A nanobody against a Zavarzinia monooxygenase

A phenylalanine on one strand of the target, a monooxygenase from Zavarzinia, marks a site that also includes small serine and alanine side chains and several charged residues. All structures and all shifts in binding described here come from computation, and none has been checked by experiment.

Target sequence: MSEAATRHEGPSNNMVGPVLRAGELADVIVEAIRRDNPDDDVNVIDKRAYLRVQVDGECVVRRATVEELLRRPFLMQEIEPILASFAGQIEATERYIRFFLDNRR

Starting nanobody: EVQLVESGGGLVQPGGSLRLSCVGSGRNFNSYTVGWYRQAPGQEPEFLARIYDETFTMYADSVKGRFTISRDLAKSTVYLQMDYLKPEDTAVYYCNAFNNNTEDEAWGQGTQVTVSS

Here is the predicted structure of the unmutated complex.
């Protein structure tokens, strides 16, 4: 698959990340993603009812960051009602959720 | 665009079981993520379960171990198997489908589940 040599977005789609039902928690998750992926451009496409978050190759969101932003305890399971979809593979633990490309090491 | 039809609701005694079905129309239904929600009168909708692909599902803690979401791709159908039903499971149950590529969303009309002796 050729990347970057053909100019449109399609030849390589390394973008990963969640699609979240819009609301207060979704806004907090987006901000947490920006903080937890500081070396990446975090692209957010706002479709009103949903927010699509796109990060190149790997996107992590950490419980600790969400707790800091909410100023209360947070369980990663609280994301479940608003996680409509995601791009990439998913690893979900008590401390973080990570979206990534299947063939990366 | 996809349209969803739920079925399988009804009246059941406490401790009983029901299997709900969500049938999707449309060629692309199998590429949608599908979730189940329920709503009792005067309450906020409650997330129950979502199937994202053949290897990843999520369940609300309130139903984990009692409810099982599954998918039959050949029949374009997602099931919610509900076991050990309790009176507090009484609600209208809705399926929701979301297409990650087109960002199209659909809701079914709902099916009533009533758990009562």

Numbering runs sequentially along each chain, without an antibody scheme. The starting binder, our first lead, sets CDR1 and CDR2 against the target stretch from Leu83 to Phe86, while CDR3 also reaches target Val19, Tyr50 and Arg52. Every change named is in the binder.

Round 1. T33L replaces a CDR1 threonine that hydrogen-bonds to the backbone of target Ala84 and packs against Ser85. N96V replaces a CDR3 asparagine that grazes target Arg21. The predicted outcome is a strongly destabilized complex. No reliable pose emerges. Leucine may crowd the strand and cannot supply threonine's hydroxyl, though valine could share the blame.

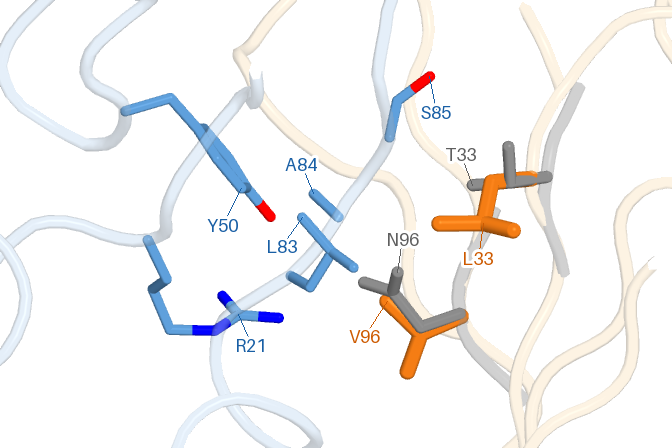
T33L and N96V overlaid on the earlier pose near target Arg21, Ala84 and Ser85, with old side chains gray, new ones orange and target residues blue. In every panel, a dashed line is a polar contact in that particular model; some don't hold up in repeat predictions, and the text doesn't count them.

Round 2. N30S alters a CDR1 residue with no lasting contact, and N100I replaces a CDR3 asparagine that hydrogen-bonds to target Arg52 and Ser85. Our calculations indicate that the pair favors complex formation, and it becomes the current lead. Ile100 keeps the backbone hydrogen bond to target Arg52 and packs against Val19, Arg52, Ser85, Phe86 and Ala87. Ser30 stays uninvolved, so filling this largely nonpolar patch is the likelier benefit.

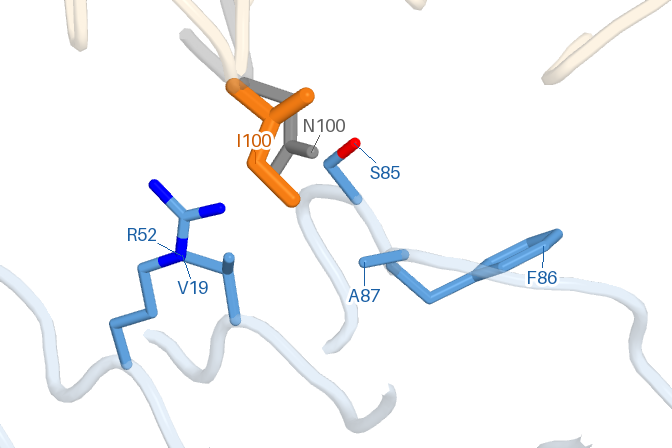
N100I among target Val19, Arg52, Ser85, Phe86 and Ala87.

Round 3. R50S removes a CDR2 arginine that rests on target Ala84, close to the like-charged Arg21. N96R lengthens the residue at the edge of that same target arginine. Predicted engagement fades sharply, and the variant cannot be placed with confidence. Serine may leave a gap over Ala84, while the new arginine may bring repulsion of its own.

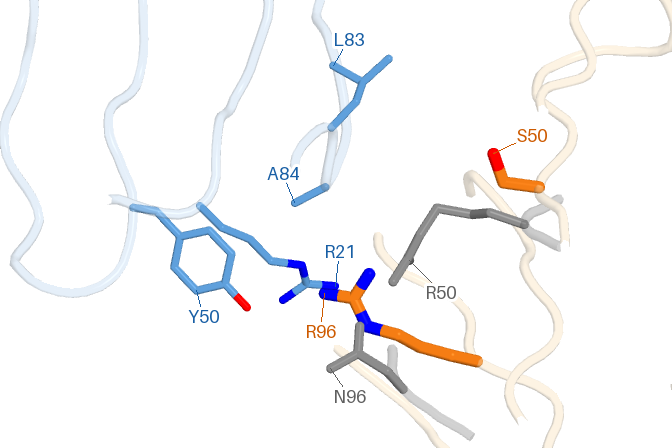
R50S and N96R near target Arg21, Tyr50 and Ala84.

Round 4. Y52V replaces a CDR2 tyrosine that hydrogen-bonds to the backbone of target Leu83 and lies against Leu83, Ser85 and Phe86. Y59V alters a residue that only brushes target Glu80. Judged against the current lead, the modelled hold is looser. Val52 reaches only target Phe86. Binder Thr33 switches its hydrogen bond from target Ala84 to Ser85, and binder Arg50 bonds to the Glu80 and Leu83 backbones, apparently without making up for the ring.

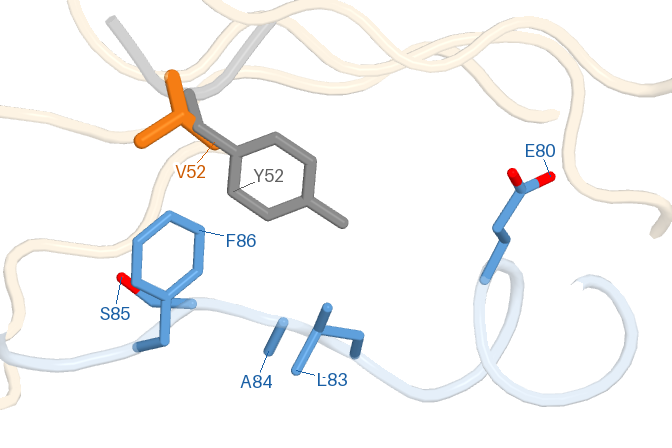
Y52V beside target Leu83, Ser85 and Phe86.

Round 5. R50F puts a ring in place of the arginine on target Ala84, and Y59P puts proline at the fringe near target Glu80. Our model suggests that the pair severely hinders recognition. With no dependable pose, the cause is open: phenylalanine may fit poorly, or proline may distort the binder's strand.

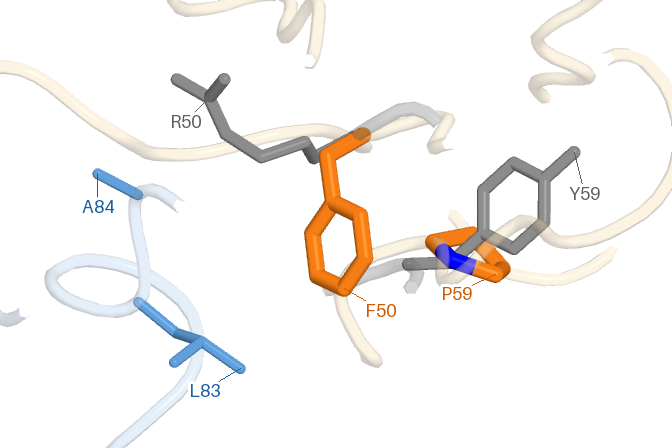
R50F and Y59P overlaid on the earlier pose near target Leu83 and Ala84.

Round 6. Y52F removes the hydroxyl that bonds to target Leu83. F98W enlarges a CDR3 ring seated on target Val19, Tyr50, Ala84 and Ser85. The computed outcome is a less stable complex. Both rings keep their packing partners, but the Leu83 hydrogen bond goes, and binder Ile100 loses its packing on target Val19, Arg52 and Phe86. The missing hydroxyl, crowding by tryptophan, or both could be responsible.

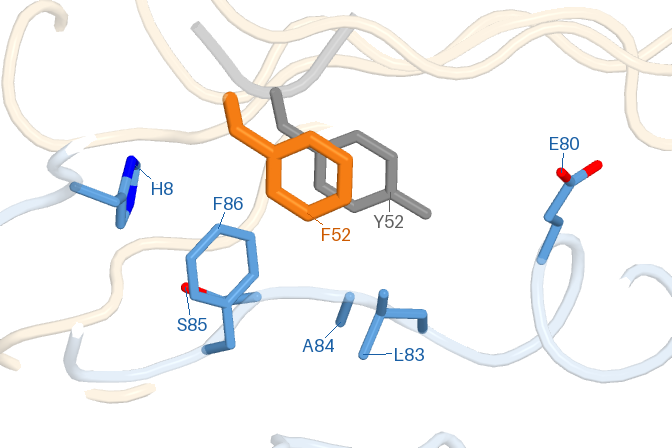
Y52F beside target Leu83, Ser85 and Phe86.

Round 7. Y52G strips away the tyrosine over target Leu83, and F56N replaces a CDR2 ring lying on target Phe86 and Ile90. Calculations indicate that this strongly disfavors complex formation. Gly52 makes no steady contact, and binder Tyr37 loses its bond to the target Pro81 backbone. Asn56 touches target Phe86 and Gln89 and bonds to the Gly88 and Ile90 backbones, seemingly a poor trade for the aromatic cover.

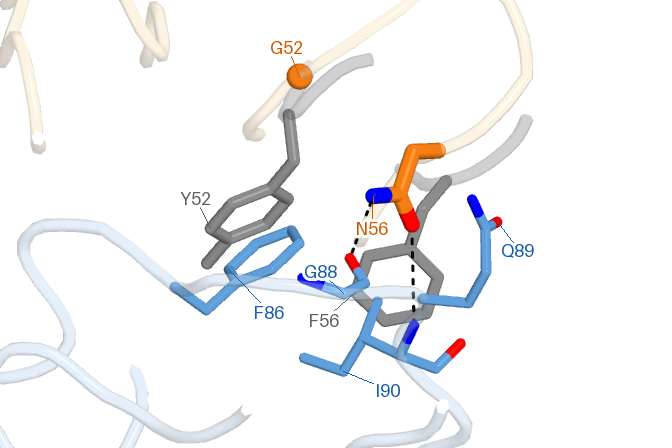
F56N and Y52G near target Phe86, Gly88, Gln89 and Ile90, with the old binder overlaid on the new pose.

Round 8. T33S trims the methyl from the threonine against target Ala84 and Ser85, while F56K swaps the ring on target Phe86 and Ile90 for lysine. Engagement is predicted to weaken. Ser33 keeps its hydrogen bond but no longer packs on target Ser85. Lys56 retains target Phe86 and bonds to the Gly88 backbone, but leaves Ile90. Lost packing at either position could account for the decline.

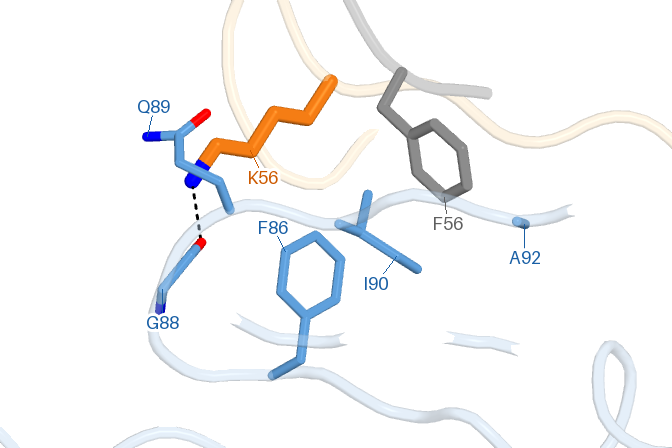
F56K near target Phe86, Gly88 and Ile90.

Round 9. Y52H shortens the ring that reaches target Leu83, and F98Y adds a hydroxyl to the ring on target Val19, Tyr50, Ala84 and Ser85. The computed hold is looser than the current lead's. Tyr98 loses target Ala84, and His52 touches only Phe86. Binder Thr33 and Arg50 rearrange as in round 4, which casts suspicion on the histidine.

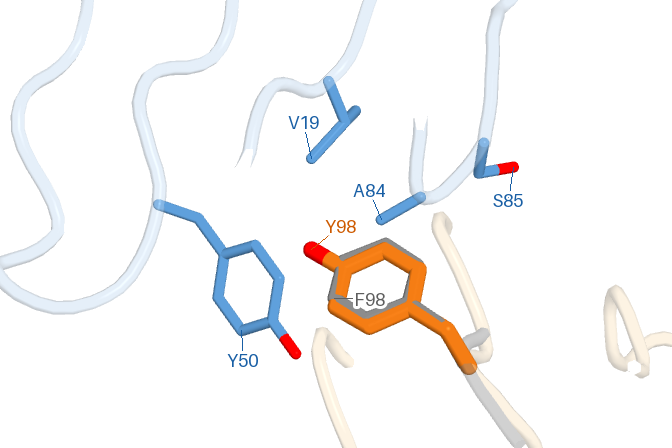
F98Y among target Val19, Tyr50, Ala84 and Ser85.

Round 10. T33Q lengthens the residue bonded to target Ala84, and I100E puts an acid where isoleucine packs between target Val19, Arg52 and Phe86. The model suggests that recognition suffers badly, and it finds no trustworthy pose. Despite the nearby arginine, burying a carboxylate here may be costly, and glutamine may be too long for position 33.

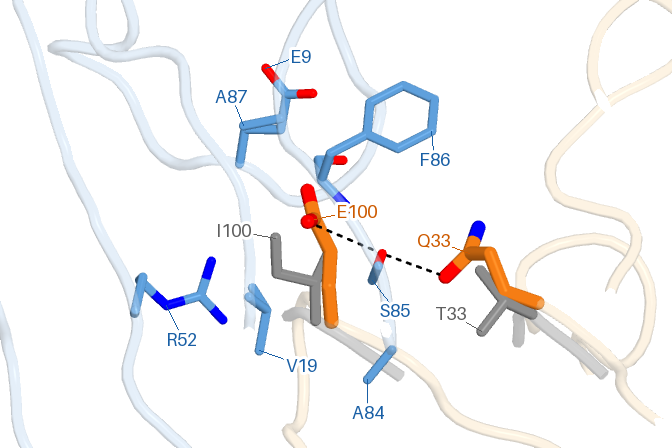
I100E and T33Q near target Val19, Arg52, Ala84 and Phe86.

Round 11. E103P and E105P replace CDR3 glutamates, the first forming salt bridges with target Lys47 and Arg52 and a backbone bond to Tyr50, the second pairing with target Arg21. The predicted outcome is heavy destabilization. The pose shifts, Pro103 only skims target Ala49 and Tyr50, and Pro105 has no stable partner. Binder Ile100 also slips off target Ser85 and Phe86. Lost charge pairing and a constrained loop probably both contribute.

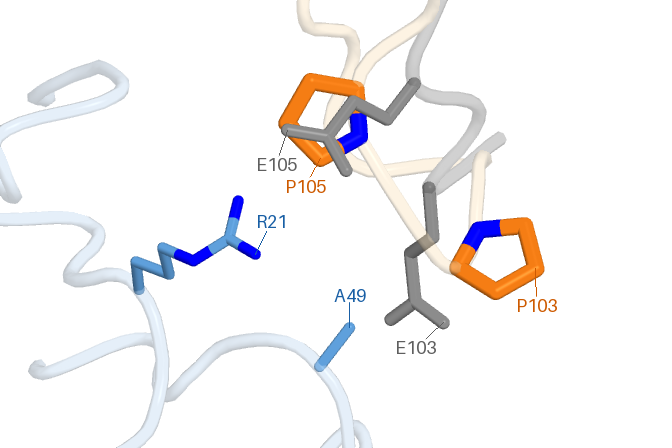
E103P and E105P near target Arg21 and Ala49, with the old binder overlaid on the new pose.

Round 12. F56Y and F98Y add hydroxyls to the ring on target Phe86 and Ile90 and the ring on target Val19, Tyr50, Ala84 and Ser85. Our calculations favor this complex, and both changes enter the current lead. Each ring keeps the same partners, so the contacts do not explain the gain. Tyr98 is evidently tolerated, further implicating His52 in round 9.

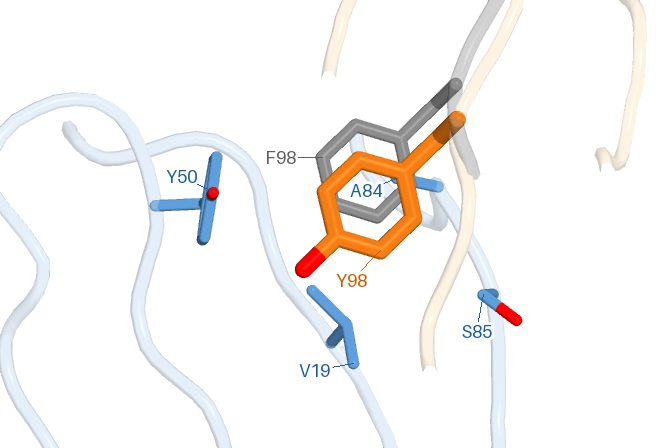
F98Y against target Val19, Tyr50, Ala84 and Ser85.

Round 13. R50D reverses the charge of the residue on target Ala84, and Y98F restores the earlier ring over target Val19 and Tyr50. Modelled engagement falls steeply, leaving no convincing pose. Phe98 sits comfortably in earlier leads, so aspartate is the likelier cause, even though its charge might seem to suit target Arg21.

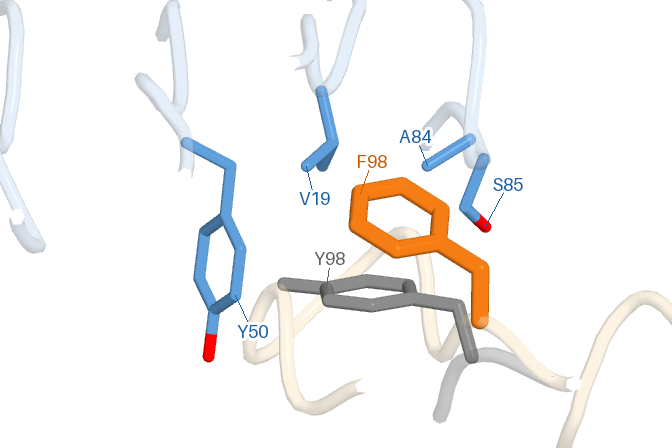
Y98F overlaid on the earlier pose near target Val19, Tyr50, Ala84 and Ser85.

Round 14. Y56W enlarges the ring on target Phe86 and Ile90, and I100Q makes the residue between target Val19 and Phe86 polar. Against the current lead, the predicted hold is far looser. Trp56 additionally reaches target Ala92. Gln100 bonds to target Ser85 and the Phe86 backbone but stops packing on Phe86 and Ala87. Isoleucine's nonpolar fit may be worth more than these bonds, although tryptophan cannot be cleared.

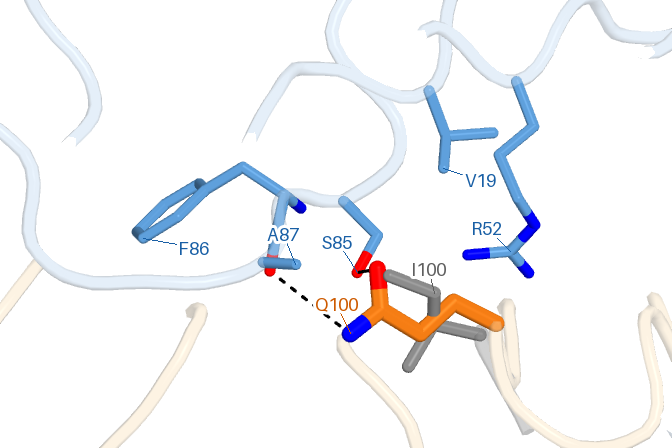
I100Q among target Val19, Arg52, Ser85, Phe86 and Ala87.

Round 15. T33V exchanges the hydroxyl bonded to target Ala84 for a methyl, and R50D again replaces the arginine resting on that alanine. Our model suggests greatly hindered recognition, with no credible pose. Aspartate gives the same result in round 13, so little can be concluded about valine.

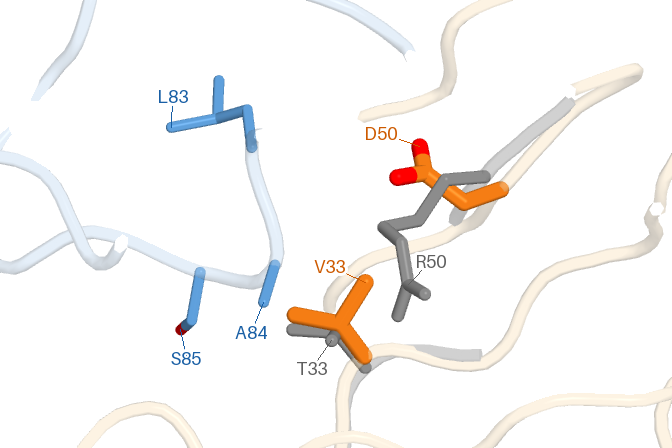
R50D and T33V overlaid on the earlier pose near target Leu83, Ala84 and Ser85.

Round 16. R50V shortens the residue on target Ala84, and Y98L removes the ring spanning target Val19, Tyr50, Ala84 and Ser85. The computed outcome is a much less stable complex that settles into no clear pose. Small, aromatic, acidic and branched substitutes for binder Arg50 now share this fate, suggesting that its long, basic side chain matters, though each comes with another change.

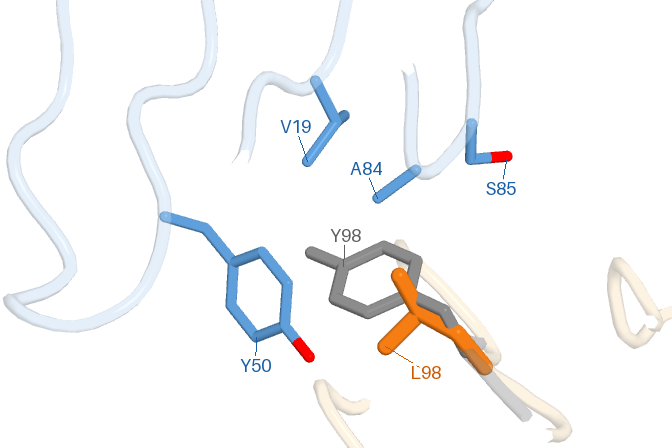
Y98L near target Val19, Tyr50, Ala84 and Ser85.

Round 17. T55N alters a CDR2 residue without a persistent contact, and E105Y replaces the glutamate paired with target Arg21. Calculations indicate that the pair favors complex formation, making it the current lead. Tyr105 packs against target Ala49 and Tyr50. Binder Asn96 gains a hydrogen bond to that target tyrosine, and binder Tyr37 now packs on target Pro81. Asn55 remains uninvolved, so the new packing plausibly outweighs the lost salt bridge.

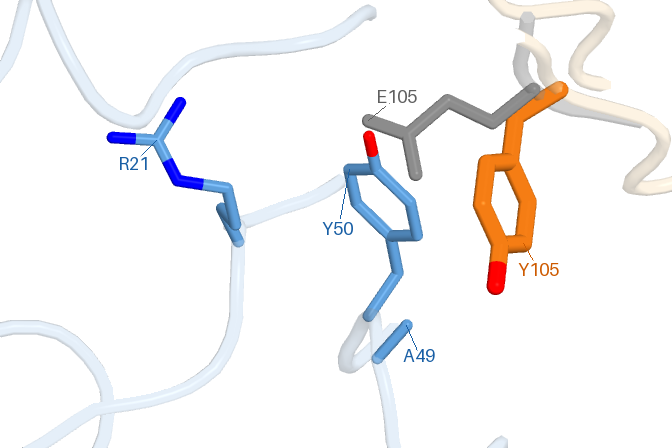
E105Y near target Arg21, Ala49 and Tyr50.

Round 18. Y52I replaces the tyrosine on target Leu83, Ser85 and Phe86, and D104E lengthens a CDR3 acid with no regular partner. Predicted engagement fades greatly. Glu104 finds no partner either, and Ile52 touches only target Phe86. The round 4 rearrangement recurs, while binder Thr33 and Met58 lose packing on target Ser85 and Leu83 respectively. The tyrosine seems to hold its neighbors in position.

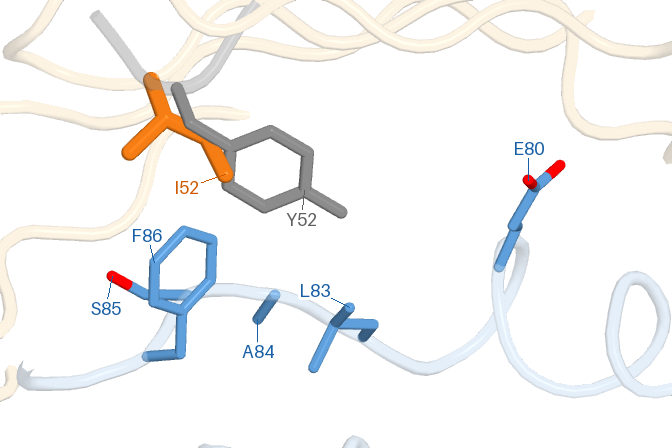
Y52I beside target Leu83, Ala84, Ser85 and Phe86.

The best design is the round 17 lead, carrying N30S, T55N, F56Y, F98Y, N100I and E105Y. It is predicted to bind far better than the start, with a confidently modelled interface.

Final nanobody: EVQLVESGGGLVQPGGSLRLSCVGSGRNFSSYTVGWYRQAPGQEPEFLARIYDENYTMYADSVKGRFTISRDLAKSTVYLQMDYLKPEDTAVYYCNAYNINTEDYAWGQGTQVTVSS

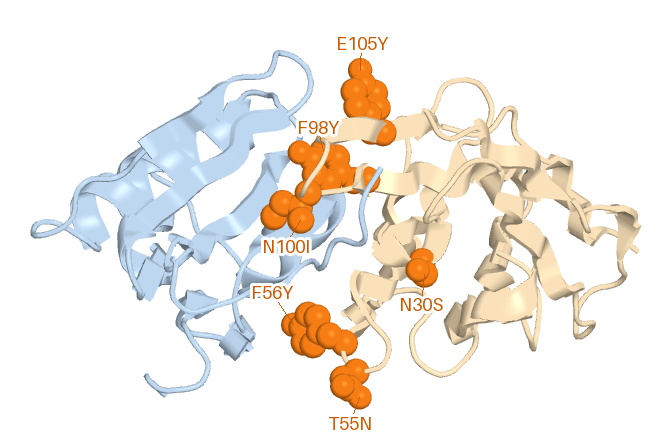
The final complex, with the target pale blue, the binder pale orange and side chains that differ from the start as orange spheres.

The predictions favor a binder that covers the target from Leu83 to Phe86 while satisfying its backbone. Binder Thr33 and Arg50 bond to target Ala84, and binder Tyr52 supplies both a ring and a hydroxyl for target Leu83. Binder Tyr37, Phe47 and Met58 cover the adjoining helix at target Glu80 and Pro81.

Around this core, the favored binder residues are tyrosine or, next best, phenylalanine at 56 and 98, nonpolar isoleucine at 100 between target Val19 and Phe86, an acid at 103 facing target Lys47, and tyrosine at 105 against target Ala49 and Tyr50. Because changes come in pairs, these preferences are inferences. The predictions argue against replacing binder Thr33, Arg50 or Tyr52, putting polar side chains at 56 or 100 in place of the ring or isoleucine, enlarging 56 or 98 to tryptophan, and introducing prolines at 103 and 105.